User: The target is the ribosomal processing cysteine protease Prp from a Tissierellia bacterium.

Target sequence: MIKVVFEQEDDYILAFSSKGHAGLAAEGEDIVCAAVSALLFSVVNTLDHYRAMIDLRMSDKGYLRCEIKEGHRDKEIQAILQVAKVGIDSIVQEYSQYISVVVIDRRIMSC

Starting minibinder: SRRKRLIKFNKRIKSELQRQLRRVEERGGSERDRRLLQVALQVAKNSLAFTIAQEEEEEEEEEQ

This is the structural model for those sequences.
Amino acid sequence: MIKVVFEQEDDYILAFSSKGHAGLAAEGEDIVCAAVSALLFSVVNTLDHYRAMIDLRMSDKGYLRCEIKEGHRDKEIQAILQVAKVGIDSIVQEYSQYISVVVIDRRIMSC
Amino acid sequence: SRRKRLIKFNKRIKSELQRQLRRVEERGGSERDRRLLQVALQVAKNSLAFTIAQEEEEEEEEEQ
Repeated sequence: MIKVVFEQEDDYILAFSSKGHAGLAAEGEDIVCAAVSALLFSVVNTLDHYRAMIDLRMSDKGYLRCEIKEGHRDKEIQAILQVAKVGIDSIVQEYSQYISVVVIDRRIMSC
Repeated sequence: SRRKRLIKFNKRIKSELQRQLRRVEERGGSERDRRLLQVALQVAKNSLAFTIAQEEEEEEEEEQ
């Protein structure tokens, strides 16, 4: 099962991550995993082009996390992030047995 | 550099997509799977080329 997480604040996306069955050859999931990777890395590459302030973690075991450190509420940055969300939702509609998506609300902690 | 690491991962993704597309074509896999892989492969090819060009431009600027 491929897991994709989007983190939001006030309906603004500020991070996404994906996690597959790293080190495990799950046939049938390979197609979805490859497609999700292509989509999300294309989004990361675009964010990098727009010089978004991102924190990026990637592993050889199929983990990716991209977080916008500053300016995630910028209209252009949100449009790029929405490409990821819409694309993932579309894949889920056709491949729901291989991929799950979760949206987490990050609340401002009172400190 | 982060962009150089991105290029490495994008090359792996492209290679995996090519491998998966060959498997679907050899087995006579579903049209849905073939369409997904074809689109994803084109996305990976374009994104990889774009990112490589950005890295080359940045390296030239740093050398000046």

Expert: Every structure and outcome here comes from prediction, with no binding measured.

User: In the first trial, does R5Y with L37I strengthen the binder's hold on the target?

Expert: No, predicted binding gets far weaker. In the binder's first helix, Arg5 packs against target Met58 and hydrogen-bonds to its backbone, whereas Tyr5 finds no lasting partner. In the second helix, Ile37 meets target Ile31 just as Leu37 does. That casts suspicion on R5Y, but the substitutions are not separated. The starting design remains the template.

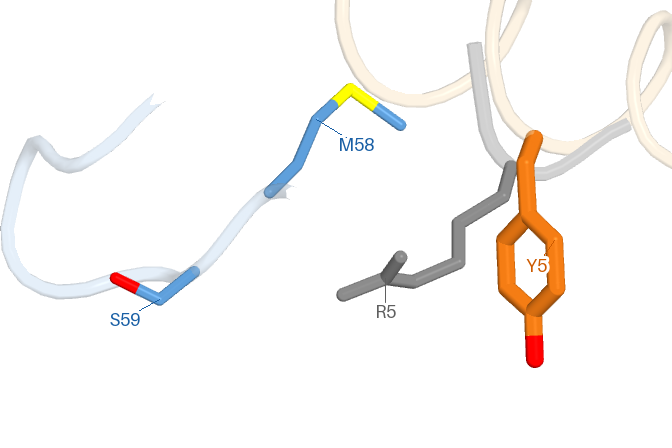
R5Y near target Met58 and Ser59, with the old side chain gray, the new one orange and target residues blue. Throughout, dashed lines are the polar contacts of just the one model drawn; the text follows the consensus of the predictions, so the two can differ.

User: Does the binder attach better after F9M?

Expert: No, it is predicted to attach about as before. Met9, in the first helix, keeps the phenylalanine's packing against target Phe41 and Met58 but no longer reaches Ser59. An aromatic ring seems unnecessary here. The template keeps Phe9.

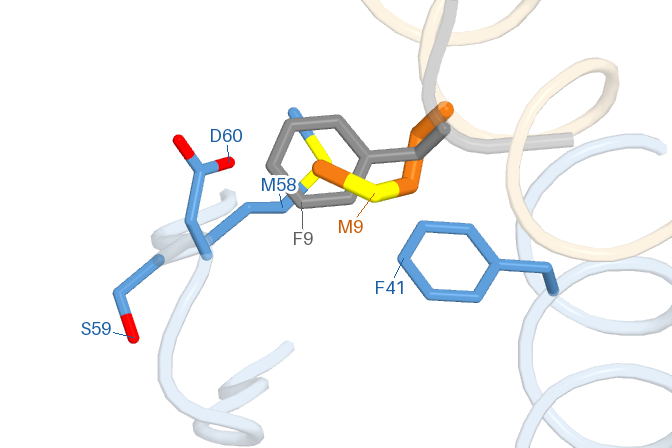
F9M beside target Phe41, Met58, Ser59 and Asp60.

User: What about R19E? Is it worth it?

Expert: Not for binding; no change is expected. Neither side chain at this first-helix position stays in touch with the target, which may be why reversing the charge matters little. Binder Arg23 loses its salt bridge to target Asp30 at no apparent cost. R19E is left out.

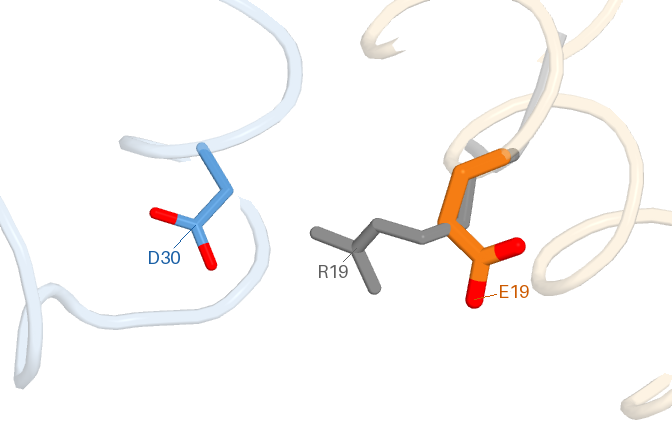
R19E with target Asp30.

User: Gain, loss or no change from A40S?

Expert: A predicted gain. Ser40, in the second helix, rests against target Ala35 as the alanine does. Serine adds a hydroxyl while staying small, but no new hydrogen bond to the target appears, so the contacts leave the gain unexplained. This design becomes the template.

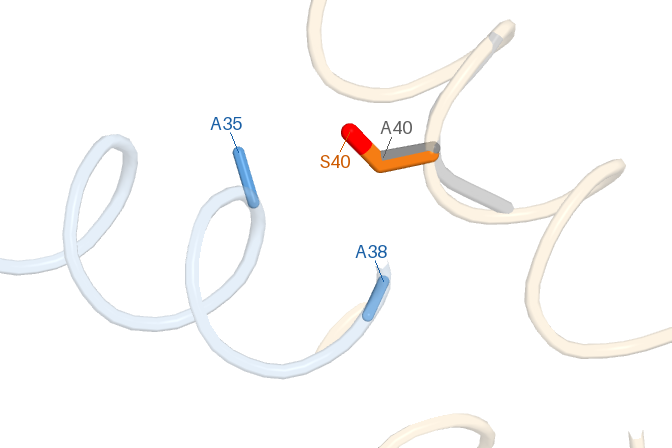
A40S beside target Ala35 and Ala38.

User: Does R32K tighten the hold?

Expert: No, predicted binding stays roughly where it is. Like the arginine, Lys32 in the second helix packs against target Tyr95 and hydrogen-bonds to the backbone of Glu94, though it gives up a hydrogen bond to Tyr95. Either long, positive side chain appears to serve. Arg32 stays.

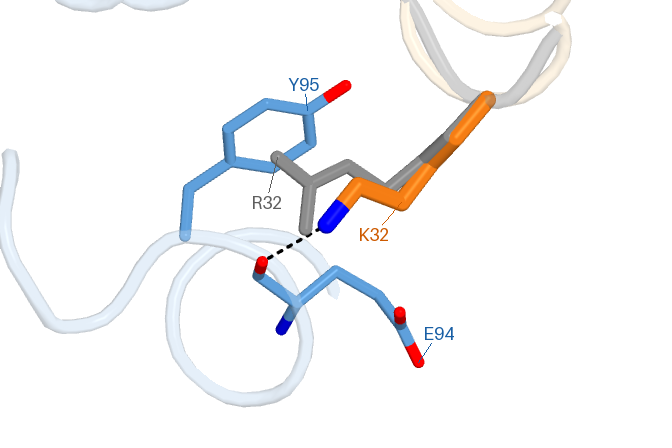
R32K beside target Glu94 and Tyr95.

User: With L36K and S40Q together, does the binder attach better?

Expert: No, it is predicted to attach far less well, and it cannot be placed reliably on the target. In the template's second helix, Leu36 lies against target Ala35 and Tyr95, and Ser40 also meets Ala35. A charge on this nonpolar patch, or a longer side chain in a close fit, could be responsible. Neither substitution is kept.

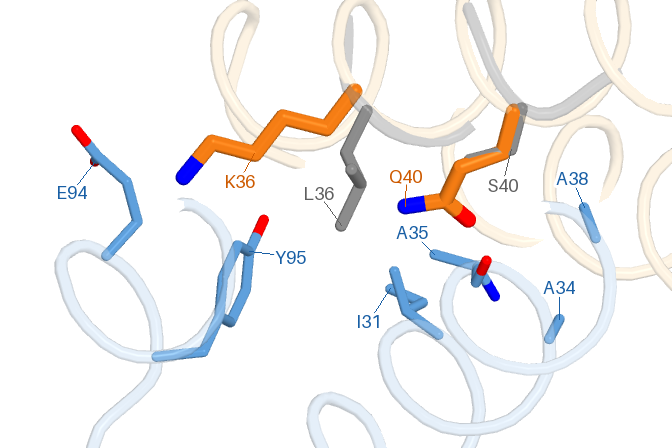
L36K and S40Q laid onto the earlier design's pose, near target Ile31, Ala35 and Tyr95.

User: Is L37G plus S47A worth making?

Expert: Probably not; binding is predicted to fall sharply. Both sit in the second helix. Leu37 packs against target Ile31, which Gly37 only grazes. Ala47 still meets target Ser42 but lacks the hydroxyl that bonds to Asn45. Binder Asp33 also slips off Ile31. Lost packing, the missing bond and glycine's tendency to loosen helices may all contribute. The template is unchanged.

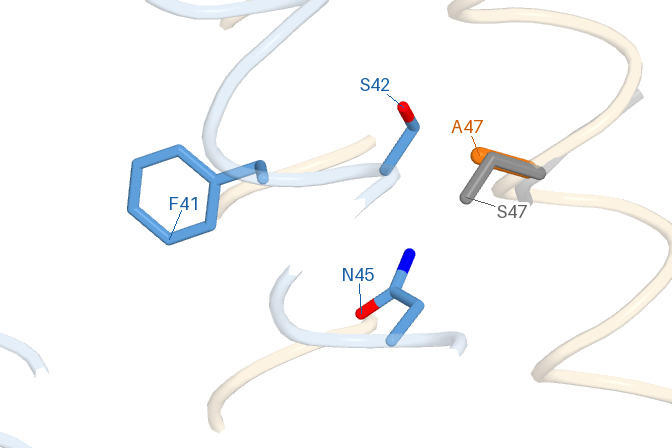
S47A beside target Phe41, Ser42 and Asn45.

User: Gain, loss or no change from I13E with S47A?

Expert: A large predicted loss. Ile13, in the first helix, covers target Ser37, Ala38 and Phe41. Glu13 loses Phe41 and brings a charge to a mostly nonpolar surface. Ala47 again drops the hydrogen bond to target Asn45 and now hardly reaches Ser42. Either could do the damage, and both are discarded.

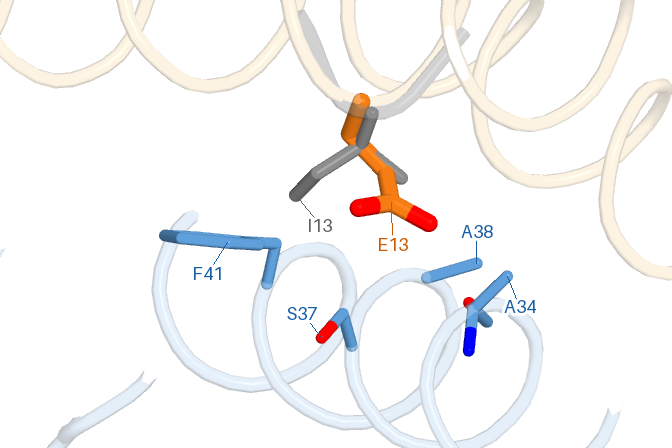
I13E among target Ala34, Ser37, Ala38 and Phe41.

User: Do N10K and D33W strengthen binding?

Expert: No, the prediction is much weaker, with no dependable arrangement of the complex. In the template, first-helix Asn10 hydrogen-bonds to target Asn45, while second-helix Asp33 touches target Ile31 and hydrogen-bonds to Tyr95. Both replacements are larger and might disrupt these close polar pairings, but the blame cannot be divided. Neither is carried forward.

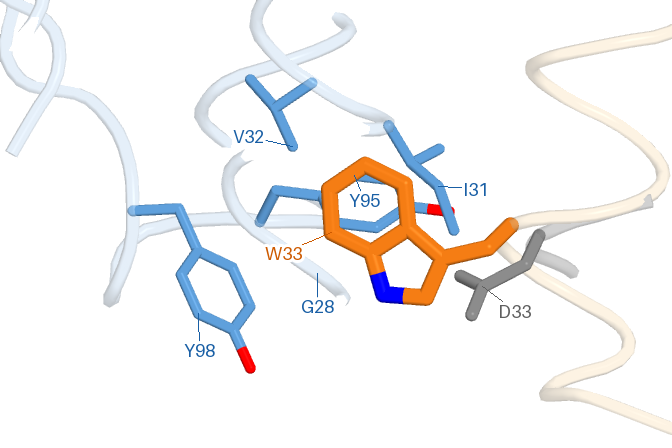
D33W laid onto the earlier design's pose, near target Ile31, Val32, Tyr95 and Tyr98.

User: Is attachment better after R2W and I13M?

Expert: No, it is predicted to be far worse. Both are in the first helix. Trp2 packs against target Val44, Asp48, Ile54 and Leu56, but forfeits the arginine's salt bridge to Asp48 and hydrogen bond to the Ile54 backbone. Met13 keeps the isoleucine's partners. Meanwhile, binder Leu6 loses target Val44 and Leu56, and binder Asn10 loses its bond to Asn45. The bulky ring may displace Leu6, though I13M cannot be cleared. The template stands.

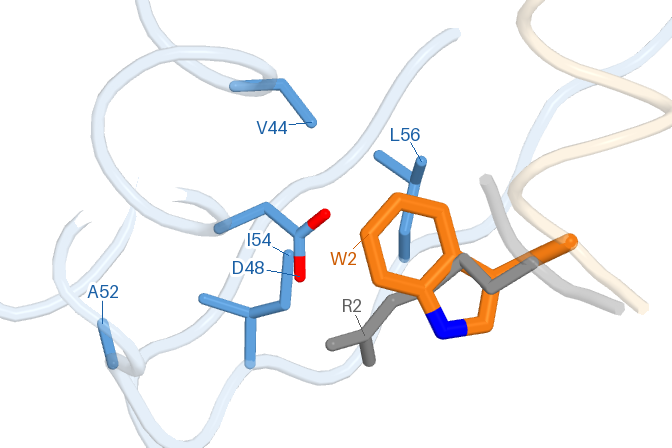
R2W among target Val44, Asp48, Ile54 and Leu56.

User: Would A44H be worthwhile?

Expert: Probably not; a steep fall in binding is predicted. Ala44, in the second helix, just brushes target Ala38, and His44 packs against it. Other contacts rearrange: binder Leu6 leaves target Leu56, and binder Thr51 loses its hydrogen bond to Asn45, although new contacts form elsewhere. The ring probably needs more room than this spot offers. Ala44 stays.

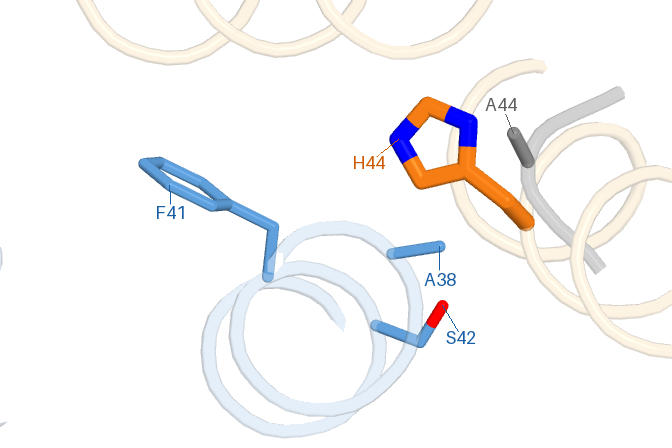
A44H beside target Ala38, Phe41 and Ser42.

User: Gain, loss or no change from R12W?

Expert: A predicted loss. Arg12 reaches from the first helix to form a salt bridge with target Asp60. Uncharged Trp12 cannot replace it and settles on nothing else, suggesting that the charge pairing matters. The template keeps Arg12.

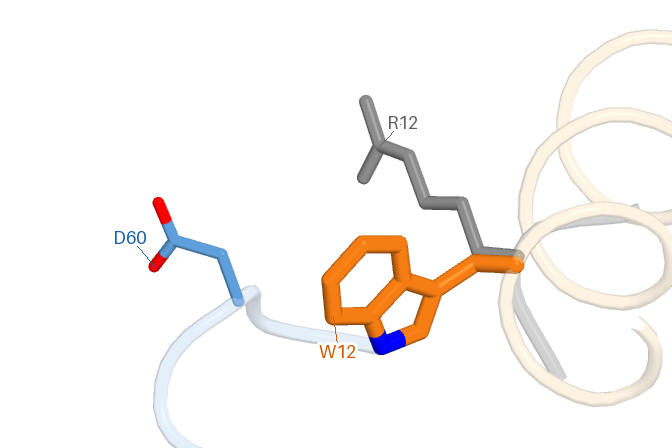
R12W with target Asp60.

User: Does F9K with Q20L strengthen the hold?

Expert: Yes, it strengthens predicted binding. Both lie in the first helix. Lys9 retains target Phe41 but lets go of Met58 and Ser59. Leu20 packs against target Asp30 and Ile31, which Gln20 only skims in the template. Binder Arg23 also gains contact with target Glu27, while binder Arg5 loses its bond to the Met58 backbone. Better nonpolar packing at position 20 is a plausible cause, though this trial cannot isolate it. Both substitutions join Ser40 in the template.

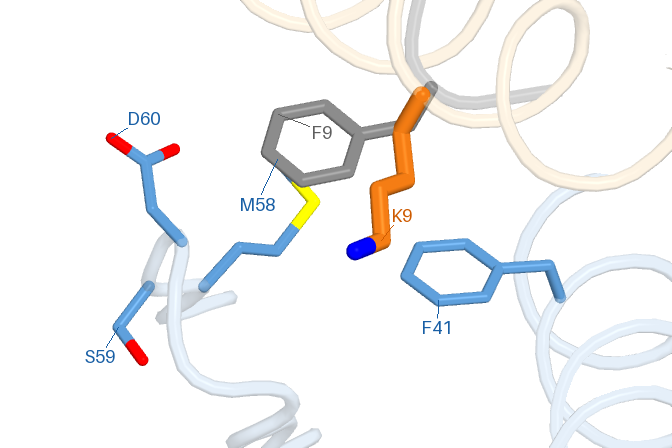
F9K beside target Phe41, Met58, Ser59 and Asp60.

User: Does the binder attach better with I13E and L20E?

Expert: No, it is expected to attach far less well, and its position becomes uncertain. The first helix exchanges Ile13, on target Ser37, Ala38 and Phe41, and Leu20, on Asp30 and Ile31, for negative charges. Burying them would be costly, and Asp30 may repel Glu20. I13E again features in a large loss, again with a partner. Neither is kept.

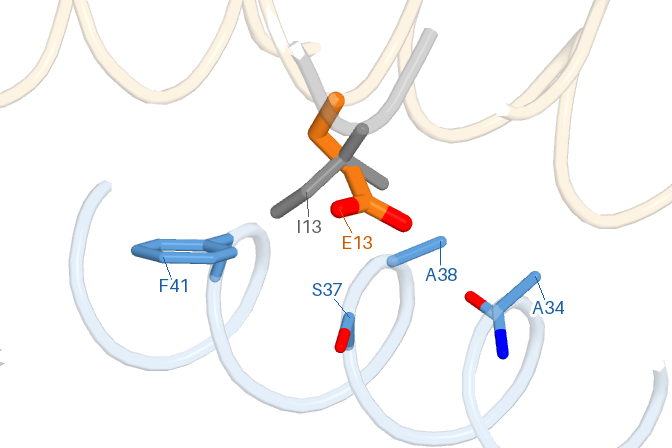
I13E among target Ala34, Ser37, Ala38 and Phe41.

User: Is L20H worth it?

Expert: Probably not; binding is predicted to fall. His20 still meets target Asp30 and Ile31, but neighbouring binder Arg23 loses its contact with Glu27 and its salt bridge to Asp30. Leucine seems to suit this spot better than a more polar ring, perhaps partly by keeping Arg23 in place. Leu20 stays.

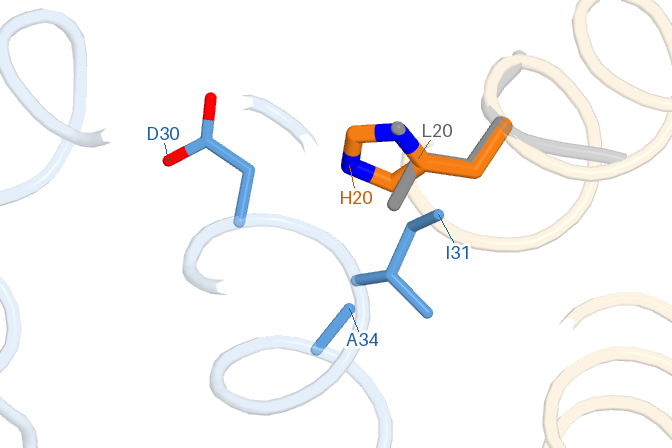
L20H beside target Asp30, Ile31 and Ala34.

User: Gain, loss or no change from R2H?

Expert: No change is predicted. At the start of the first helix, His2 preserves packing against target Ile54 and Leu56 without the salt bridge to Asp48 or the bond to the Ile54 backbone. Those polar links look dispensable, so their loss alone is unlikely to explain the result for R2W with I13M. The template retains Arg2.

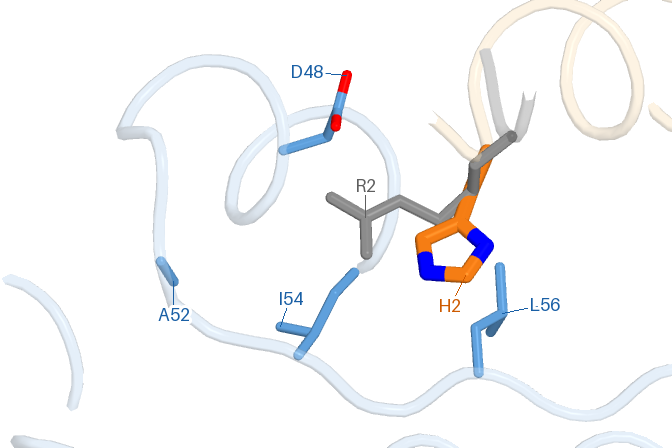
R2H among target Asp48, Ala52, Ile54 and Leu56.

User: Does T51L strengthen binding?

Expert: No, predicted binding holds about level. In the second helix, Thr51 hydrogen-bonds to target Asn45, and Leu51 packs against it instead. Binder Asn10 also loses its bond to Asn45, and binder Arg3 its salt bridge to Asp48, while binder Val43 picks up target Ala38. The new packing may offset the losses. Thr51 remains.

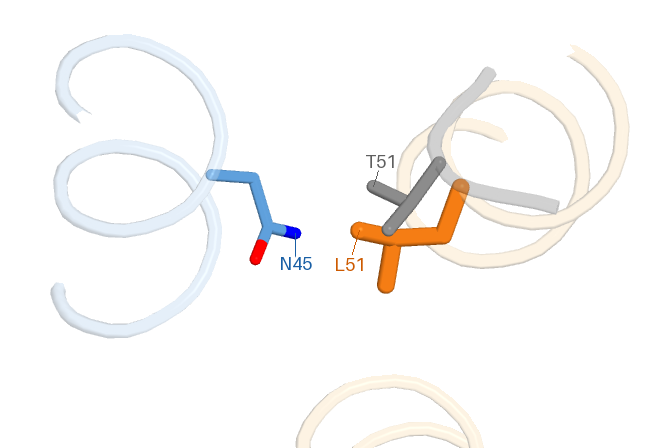
T51L beside target Asn45.

User: After K9Y, does the binder attach better?

Expert: No, the prediction is about as before. Tyr9 keeps target Phe41, regains Met58 and Ser59, and hydrogen-bonds to Asp60, yet these additions bring no clear benefit. Together with F9M, this suggests that position 9 is tolerant, and that Leu20 is the likelier source of the earlier joint gain. Lys9 stays.

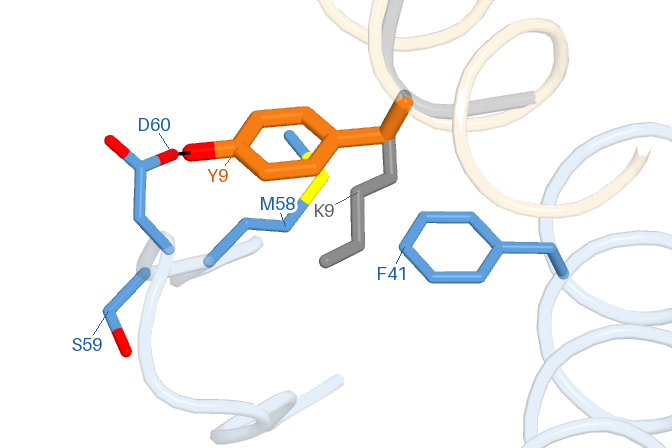
K9Y beside target Phe41, Met58, Ser59 and Asp60.

User: And is N10S worth making?

Expert: Probably, yes. A gain in binding is predicted. Ser10, in the first helix, hydrogen-bonds to target Asn45 just as Asn10 does. A shorter side chain might make that bond with less crowding, but the contacts themselves do not explain the improvement. N10S enters the template.

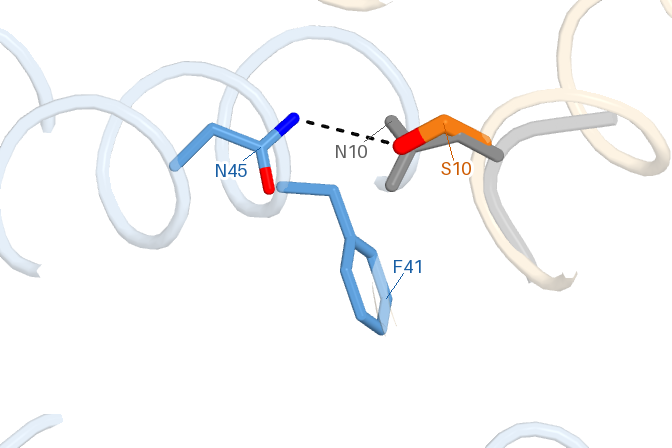
N10S beside target Phe41 and Asn45.

User: Which design is best overall?

Expert: The one carrying F9K, N10S, Q20L and A40S. It is predicted to bind far better than the starting design, with a confidently modelled interface.

Final sequence: SRRKRLIKKSKRIKSELQRLLRRVEERGGSERDRRLLQVSLQVAKNSLAFTIAQEEEEEEEEEQ

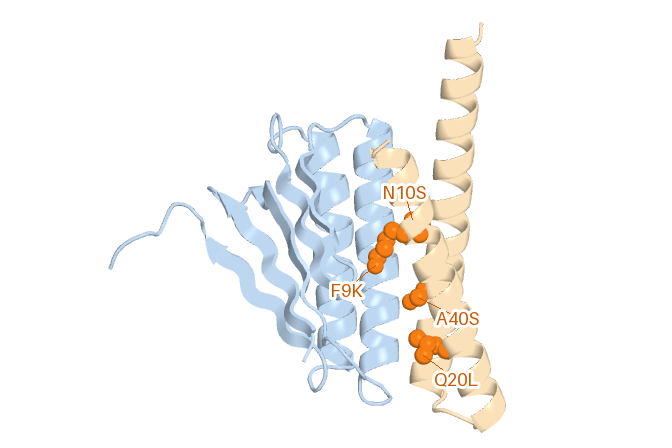
The final complex, with the target pale blue, the binder pale orange and side chains that differ from the start as orange spheres.

User: What does this target want from a binder?

Expert: The predictions favor nonpolar packing along both binder helices. In the first, Leu6 covers target Phe41, Val44, Leu56 and Met58, Ile13 covers Ala38 and Phe41, Leu17 meets Ala34, and Leu20 sits by Asp30. In the second, Leu36 and Leu37 meet target Ala35, Tyr95 and Ile31.

They favor small side chains at close approaches: serine at binder position 10, bonding to target Asn45, serine at 40 against Ala35, and alanine at 44 near Ala38. They also favor keeping the salt bridge from binder Arg12 to target Asp60. Binder Ser47 and Asp33 bond to target Asn45 and Tyr95 respectively, and look worth preserving, though neither is changed alone. Binder positions 2, 9, 19, 32 and 51 each tolerate some variation.

The clearest things to avoid are tryptophan at binder position 12 and histidine at 20 or 44. Paired substitutions warn, less certainly, against charges at 13, 20 or 36, glycine at 37, and bulkier replacements at 2, 5, 10, 33 or 40. Extra contacts alone do not reliably improve predicted binding.